# Substitutions in a minibinder against an MqsR family toxin

A surface that mixes charged side chains and exposed strand backbone with proline and tyrosine rings poses a dual problem: a binder must cover the nonpolar groups without leaving polar ones buried and unpaired. Here that surface belonged to an MqsR family toxin from a type II toxin-antitoxin system of Xanthomonadaceae, and the binder was a helical protein of 72 residues. All structures and binding outcomes were computed, and none was tested experimentally.

Target sequence: MEHAGPLYALAEVRQIIATGKVTFSMDAEADYQELGLSKEEAIECINVLLPSEYRRSLSYEKQQPFDDYVTNPQKVPSEPRPVQLYIKFRIPSPRSVYYLYVTSFHKSNSL

Starting binder sequence: MTEIEIAAELFLAIHSVDEVAGLSDSQLQRLVEHFADQVKFGVGLSAEARARLLAELAEEVRREVREALRRQ

Predicted structure:
């Protein structure tokens, strides 16, 4: 299901990044490692997201909804030219503690 | 509430019951280890103590998943 968004303000995302409470799914970790990025470099890609890079908000059954972004082209070690990244995340808040949970971090396919 | 119970609650808030229910034991063990690294659960423990702690977390996660599925 698609929502009007973004559901998570980028200022909120940046505040959570500053607390260090950022987690990546196994797929997203593999994604940024394939790009040649460290965890810290991947987090910085998220830290610098722009509102204009927002694509849509998605919900899946029994899950908190996600926001997804397609970045402007970024330089990454694995690629000779800058590439757009597809980044998807949500902000779970168990016991009122906020985490950034990133589930996608791969090249955006332009085809 | 124990430290294990708190960690399991966070784990399932992040990874949903349905995702975890579909994992093999080895996949869950790897996901629990990945989670612990990212949220710094069990830092400062010896490798053996950490392994026991993460096995306990995986067991608690399994217990909570079974309970959640029973209620469906």
């Amino acid at each position: 299901m698609e929502h009007a968004g973004p559901l998570y303000a980028l200022a909120e995302v940046r505040q959570i990044i500053a607390t260090g409470k950022v987690t990546f799914s196994m797929d997203a970790e593999a994604d940024y490692q394939e790009l040649g990025l460290s965890k810290e470099e991947a987090i910085e890609c998220i830290n610098v997201l722009l509102p204009s890079e927002y694509r849509r908000s998605l919900s899946y059954e029994k899950q908190q909804p996600f926001d997804d972004y397609v970045t402007n082209p970024q330089k990454v070690p694995s690629e000779p030219r800058p590439v757009q990244l597809y980044i998807k995340f949500r902000i779970p808040s168990p016991r009122s503690v906020y985490y950034l949970y990133v589930t996608s971090f791969h090249k955006s396919n332009s085809l | 509430m124990t430290e294990i119970e708190i960690a399991a609650e966070l784990f399932l808030a992040i990874h949903s019951v349905d995702e975890v229910a579909g994992l093999s034991d080895s996949q869950l063990q790897r996901l629990v280890e990945h989670f612990a690294d990212q949220v710094k659960f069990g830092v400062g423990l010896s490798a053996e103590a950490r392994a026991r702690l993460l096995a306990e977390l995986a067991e608690e996660v399994r217990r909570e998943v079974r309970e959640a599925l029973r209620r469906q």

Each round modified the current lead, the best design up to that point. Residues below belong to the binder unless assigned to the target.

## Round 1: Arg30Ala + Leu31Met

Arg30 and Leu31 sat in helix 3, with no assignable contacts because the starting design could not be placed reliably on the target. The variant was predicted to bind far better and became the current lead. It adopted a defined pose, with Ala30 against target Met26 and Met31 grazing that residue. Removing a long, charged side chain may have suited this nonpolar spot, although neither substitution was tested alone.

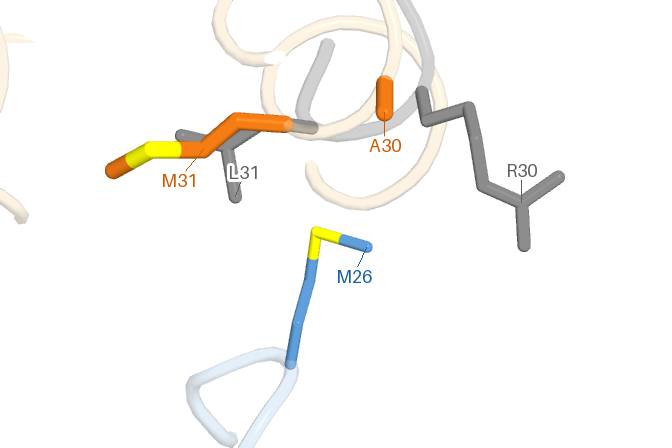
Arg30Ala + Leu31Met beside target Met26, with old side chains in gray, new ones in orange and target residues in blue. Dashes in these pictures mark polar contacts in a single prediction; a bond that most other predictions lack is treated as absent in the text.

## Round 2: Glu9Val + Ile14Tyr

In helix 1, Glu9 formed a salt bridge with target Arg95. Ile14 lay against target Pro92, Tyr99 and Tyr101, its backbone hydrogen-bonded to target Arg90. Benchmarked against the current lead, the variant ranked far lower for predicted binding and was dropped.

Val9 only brushed target Pro94 and Arg95, while Tyr14 kept the isoleucine's contacts and added packing and a hydrogen bond to target Thr23. Met1, His34 and Gln38 gained contacts, but His15 lost those with target Arg90 and Tyr101, and Glu19 its hydrogen bond to the latter. Losing the salt bridge plausibly contributed.

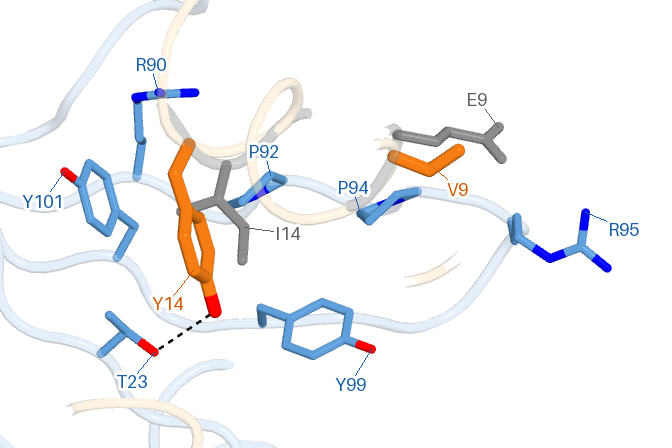
Glu9Val + Ile14Tyr with target Thr23, Arg90, Arg95, Tyr99 and Tyr101.

## Round 3: Ile14Tyr + Ala47Pro

Ile14 rested on the target's proline and tyrosine rings, whereas Ala47 in helix 4 had no persistent target contact. Modelled in complex with the target, the variant seemed about equal as a binder, and the lead was unchanged. Pro47 stayed off the interface. Tyr14 again reached target Thr23, Glu9 gained packing against target Pro94 and Arg95, and the Ala13 backbone bonded to target Arg90. These gains may have offset the renewed loss of the His15 and Glu19 contacts.

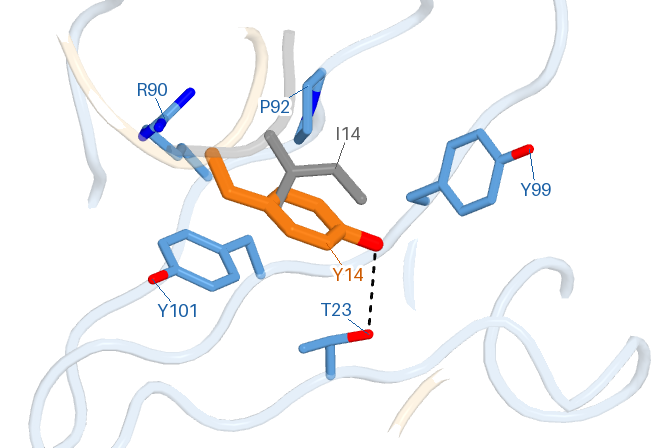
Ile14Tyr among target Thr23, Arg90, Pro92, Tyr99 and Tyr101.

## Round 4: Ile14Tyr + Met31Leu

Ile14 occupied the same ring patch, and Met31 made marginal contact with target Met26. The prediction was much weaker binding, so the lead stood. Leu31 settled against target Met26 and Tyr14 bonded to target Thr23. Met1 and Ala13 gained contacts, while His15 and Glu19 lost theirs as before. These changes did not explain so large a decline.

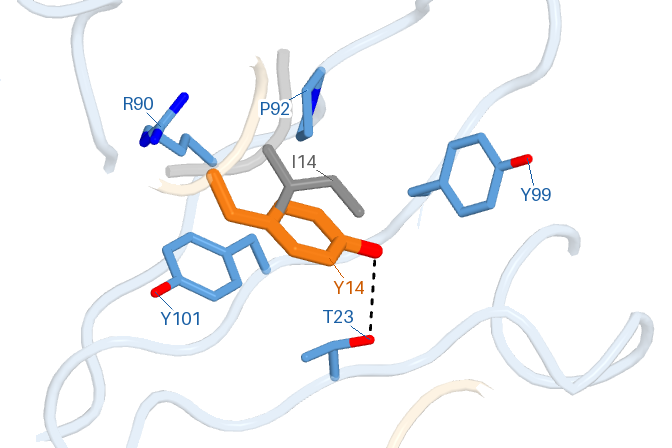
Ile14Tyr with target Thr23, Pro92, Tyr99 and Tyr101.

## Round 5: Met1Ile + Ile14Tyr

The N-terminal Met1 lightly touched target Arg95, and Ile14 covered the ring patch. Compared with the current lead, the variant ranked far lower for computed binding and was set aside. No reliable pose emerged. Because Tyr14 had been tolerated in round 3, the branched isoleucine at position 1 may have contributed, although the faint original contact offered little explanation.

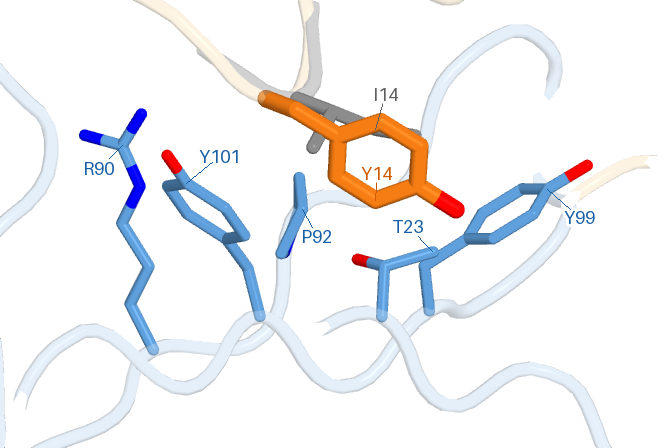
Ile14Tyr, laid onto the lead's pose, near target Thr23, Arg90 and Tyr101.

## Round 6: Ser16Phe + Glu19Met

Ser16, in a loop, skimmed target Gln63 and Arg90, and Glu19 in helix 2 hydrogen-bonded to target Tyr101. When modelled, the variant appeared a much weaker binder and was not kept. Its placement was uncertain, perhaps because two nonpolar side chains were poorly matched to these polar groups.

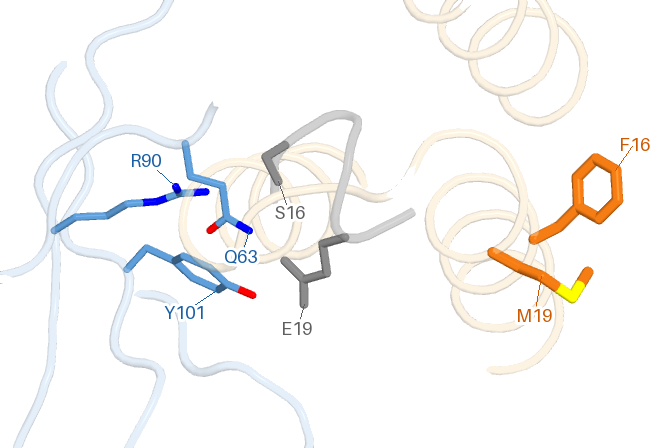
Ser16Phe + Glu19Met, superimposed on the lead's pose, with target Gln63, Arg90 and Tyr101.

## Round 7: Ile14Lys + Met31Leu

Ile14 contacted the target's rings and Arg90, while Met31 grazed target Met26. This variant was expected to bind far worse, and the lead was retained. No dependable complex was obtained. Lysine would bring a positive charge onto a nonpolar patch beside an arginine, a likely penalty, though Met31Leu had also accompanied the decline in round 4.

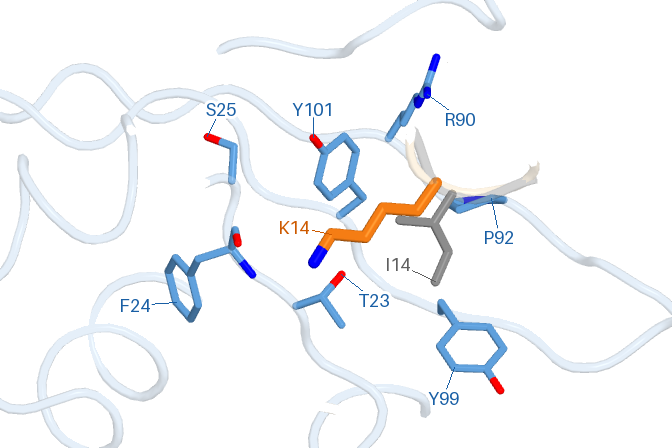
Ile14Lys, laid onto the lead's pose, with target Arg90, Pro92, Tyr99 and Tyr101.

## Round 8: Glu9Tyr + Leu10Tyr

Glu9 paired with target Arg95, and its helix 1 neighbour Leu10 leaned on target Pro94 and Tyr99. Set against the current lead, the variant ranked far lower for predicted binding and was discarded. Its binding mode was unresolved. Two bulky rings may have crowded this face of the helix, which also lost its charge pair.

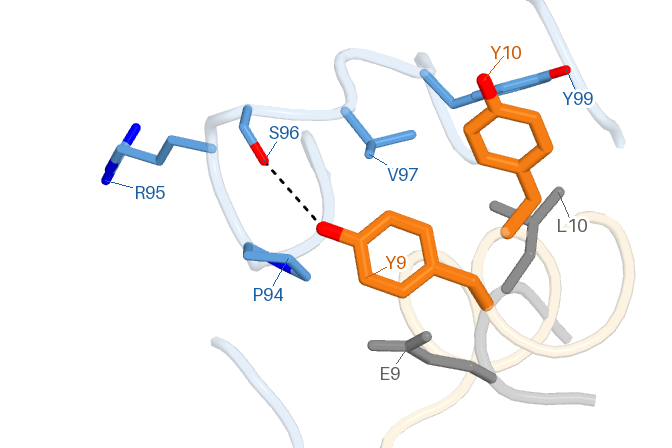
Glu9Tyr + Leu10Tyr beside target Pro94, Arg95 and Tyr99.

## Round 9: Ile14Val + Asp18Thr

Ile14 spanned target Pro92, Tyr99 and Tyr101, while Asp18 in helix 2 lay at the fringe of target Glu61, Lys62 and Gln63. In the modelled complex, the variant seemed a far weaker binder and was not adopted. Thr18 remained peripheral. Val14 kept the backbone bond to target Arg90 but, of the rings, reached only target Tyr101, which lost its hydrogen bond with Glu19. Valine was probably too short for the patch, although removing the charge at position 18 may also have mattered.

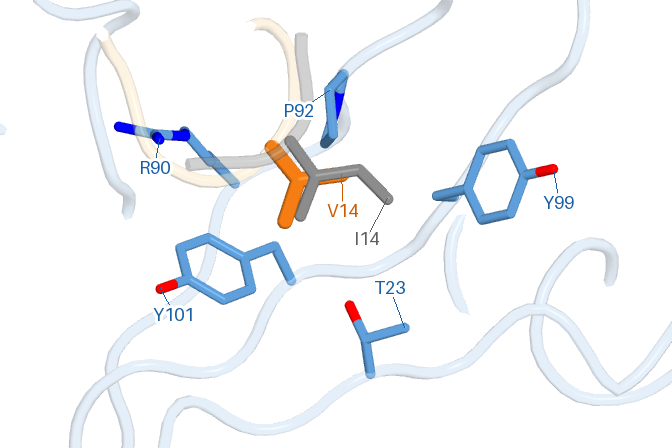
Ile14Val with target Arg90, Pro92, Tyr99 and Tyr101.

## Round 10: Leu10Met + Glu19Leu

Leu10 sat against target Pro94 and Tyr99, and Glu19 bonded to target Tyr101. Binding was predicted to be far worse, leaving the lead in place. The variant had no trustworthy pose. Flexible methionine may have fitted less well at position 10, and leucine at position 19 offered no polar group.

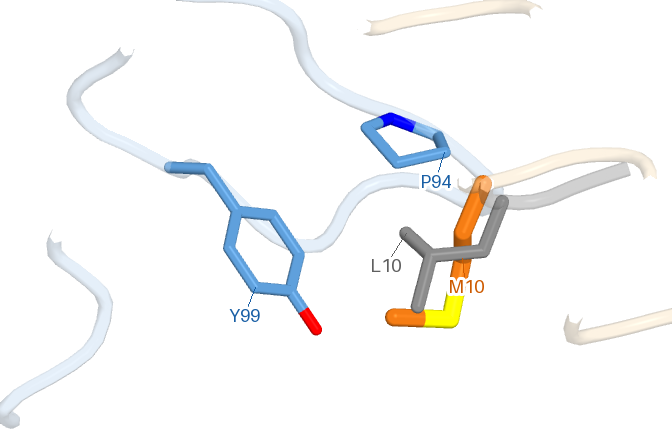
Leu10Met beside target Pro94 and Tyr99.

## Round 11: Glu9Val + Asp18Leu

Glu9 held the salt bridge to target Arg95, and Asp18 just reached target Glu61, Lys62 and Gln63. Relative to the current lead, the variant ranked far lower for computed binding and was dropped. It could not be positioned with confidence. Removing two carboxylates near basic target residues may have eroded charge complementarity.

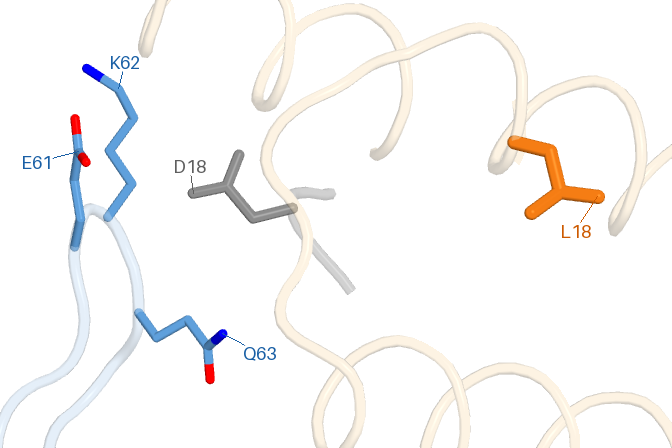
Asp18Leu, superimposed on the lead's pose, near target Glu61, Lys62 and Gln63.

## Round 12: Ser16Tyr + Gln38Val

Ser16 brushed target Gln63 and Arg90. Gln38 in helix 3 lay against target Thr23 and hydrogen-bonded to the backbone of target Phe24. Modelled with the target, the variant looked a much weaker binder and was not carried forward. Its orientation was undefined. Valine's side chain could not supply that hydrogen bond, and tyrosine may have been too large for the loop, as phenylalanine may have been in round 6.

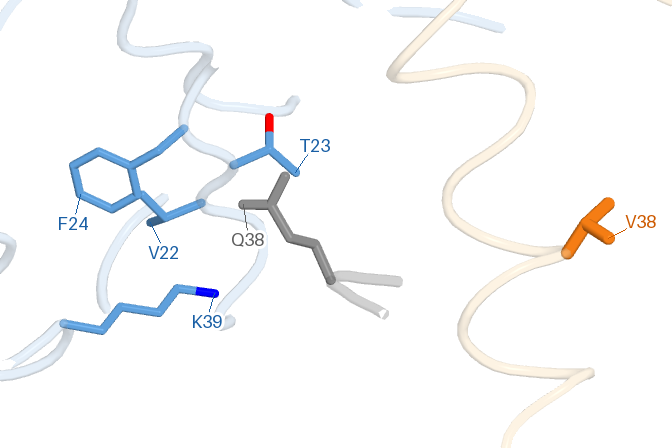
Gln38Val, laid onto the lead's pose, with target Val22, Thr23, Phe24 and Lys39.

## Round 13: Ile14Tyr + Val39Thr

Ile14 lay on the ring patch, and Val39 in helix 3 made slight contact with target Thr23. The variant was predicted to bind far better and became the current lead. Tyr14 hydrogen-bonded to target Thr23 while covering the rings, and Thr39 remained marginal. The gains and losses elsewhere matched round 3, so the contacts did not explain the different outcome. A hydroxyl at position 39 might have suited the polar surroundings of the new hydrogen bond.

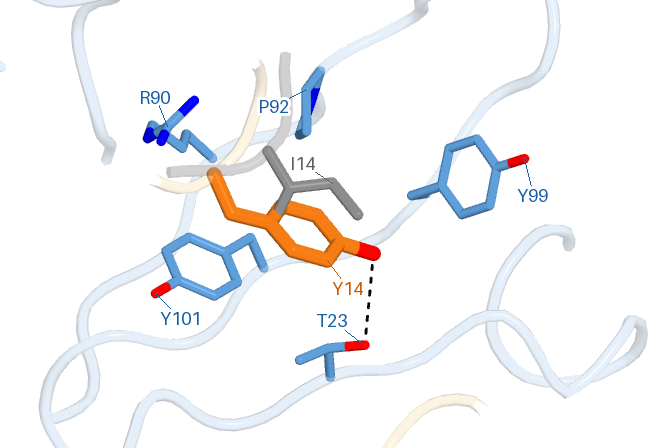
Ile14Tyr amid target Thr23, Arg90, Pro92, Tyr99 and Tyr101.

## Round 14: Leu10Ile + Met31Gly

Leu10 now rested on target Tyr99, and Met31 still grazed target Met26. Benchmarked against the new lead, the variant ranked lower for predicted binding and was set aside. Both positions kept their contacts, leaving the decline unexplained at the interface. Glycine and the β-branched isoleucine favour helices less than the residues they replaced, which may have contributed.

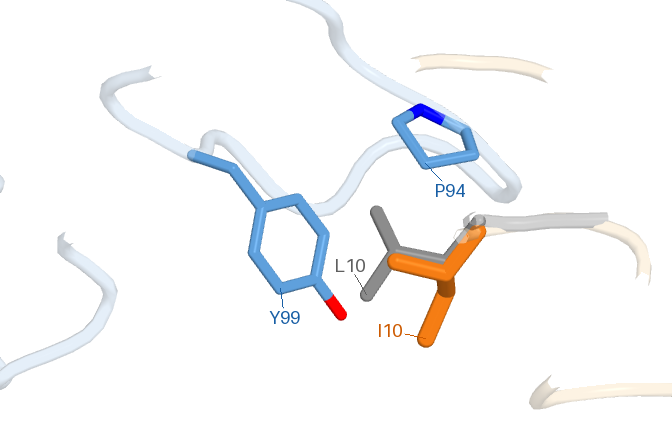
Leu10Ile next to target Pro94 and Tyr99.

## Round 15: Met1Ile + Glu9Val

Met1 skimmed target Arg95, and Glu9 lay along target Pro94 and Arg95. On modelling, the variant appeared a far weaker binder, and the lead stood. No credible pose was found. Both substitutions had appeared in earlier declines, suggesting that branched nonpolar residues were poor partners for target Arg95.

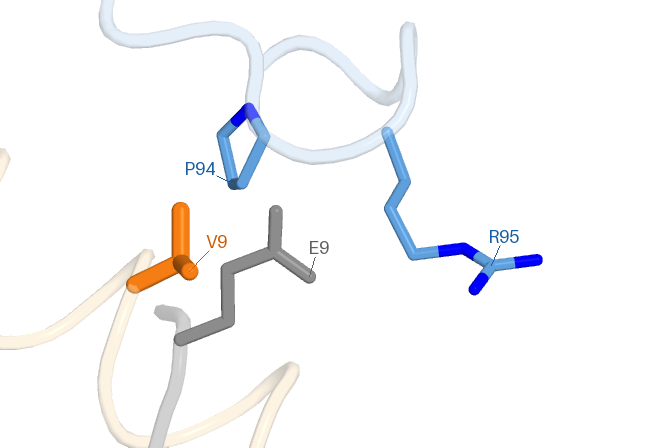
Glu9Val beside target Pro94 and Arg95.

## Round 16: Met31Leu + Ala47Pro

Met31 touched target Met26 only lightly, and Ala47 had no lasting target contact. The prediction was better binding, and the variant became the current lead. Leu31 made fuller contact with target Met26, while Pro47 stayed away from the interface. Closer packing may have helped, but the same contact accompanied a large decline in round 4, so any benefit presumably depended on Thr39 or Pro47.

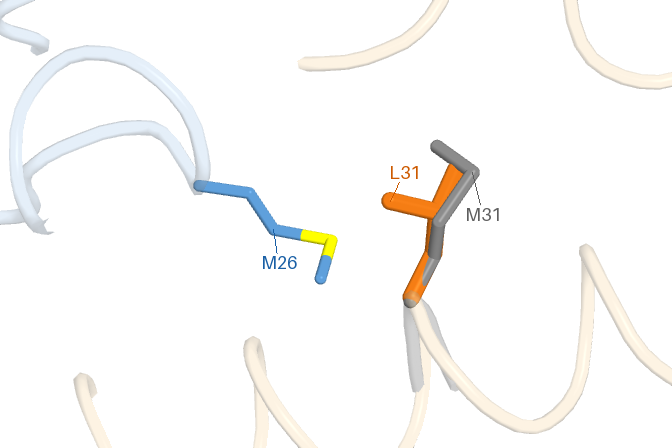
Met31Leu beside target Met26.

## Round 17: Met1Thr + Glu9Ala

In this lead, Met1 and Glu9 both lay against target Arg95, with Glu9 also meeting target Pro94. Against that lead, the variant ranked far lower for predicted binding and was not kept. Its placement was unreliable. The shorter side chains probably left the arginine with less cover and no acidic partner.

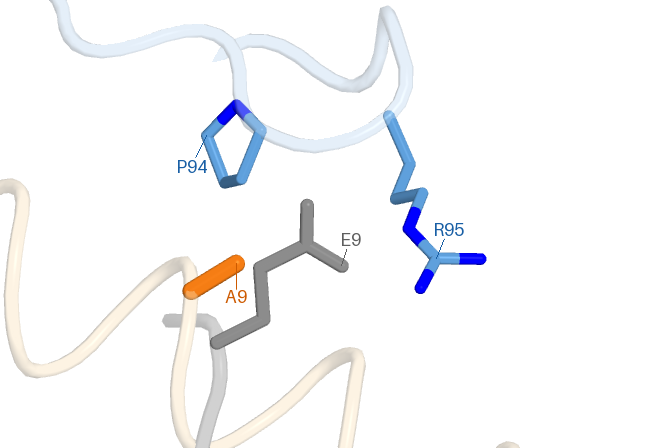
Glu9Ala near target Pro94 and Arg95.

## The final design

The best design came from round 16 and was predicted to bind far better than the start. It carried Ile14Tyr + Arg30Ala + Val39Thr + Ala47Pro, position 31 having returned to leucine.

Final binder sequence: MTEIEIAAELFLAYHSVDEVAGLSDSQLQALVEHFADQTKFGVGLSPEARARLLAELAEEVRREVREALRRQ

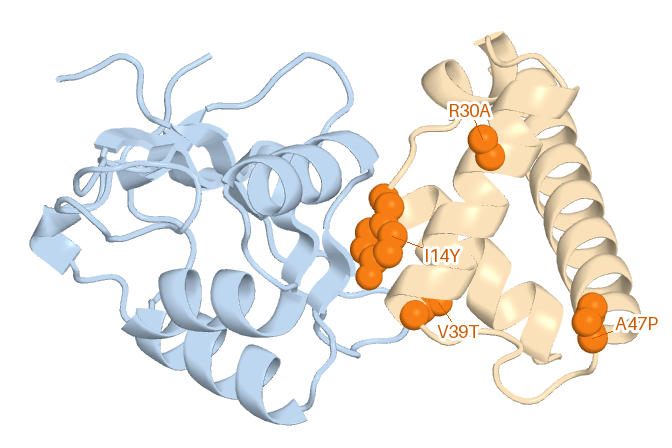
The final complex, with the target in pale blue, the binder in pale orange and side chains that differ from the start as orange spheres.

## What the predictions favoured

Two helices carried the modelled interface. Helix 1 followed the target segment from Arg90 to Tyr101. Met1, Ile6 and Glu9 gathered around target Arg95, Leu10 and Ala13 met target Pro94, and the backbones of Ala13 and Tyr14 bonded to target Arg90. The predictions favoured methionine at position 1, glutamate at 9, leucine at 10 and a large, uncharged side chain at 14 to span target Pro92, Tyr99 and Tyr101. Introducing tyrosine there improved predicted binding only together with Thr39.

On helix 3, Leu31 covered target Met26, and the small Ala30 was present in every confidently placed lead. His34 and Gln38 supplied hydrogen bonds to target Glu29 and the backbone of target Phe24, with Gln38 also bonding to target Lys39. This helix thus offered nonpolar packing at one position and polar partners further along.

The predictions disfavoured variants that replaced Met1, Glu9, Leu10 or Gln38, put lysine or valine at position 14, placed an aromatic ring at 16, removed the acids at 18 or 19, or put glycine at 31. Because substitutions always came in pairs, these cautions apply most securely to the combinations tested.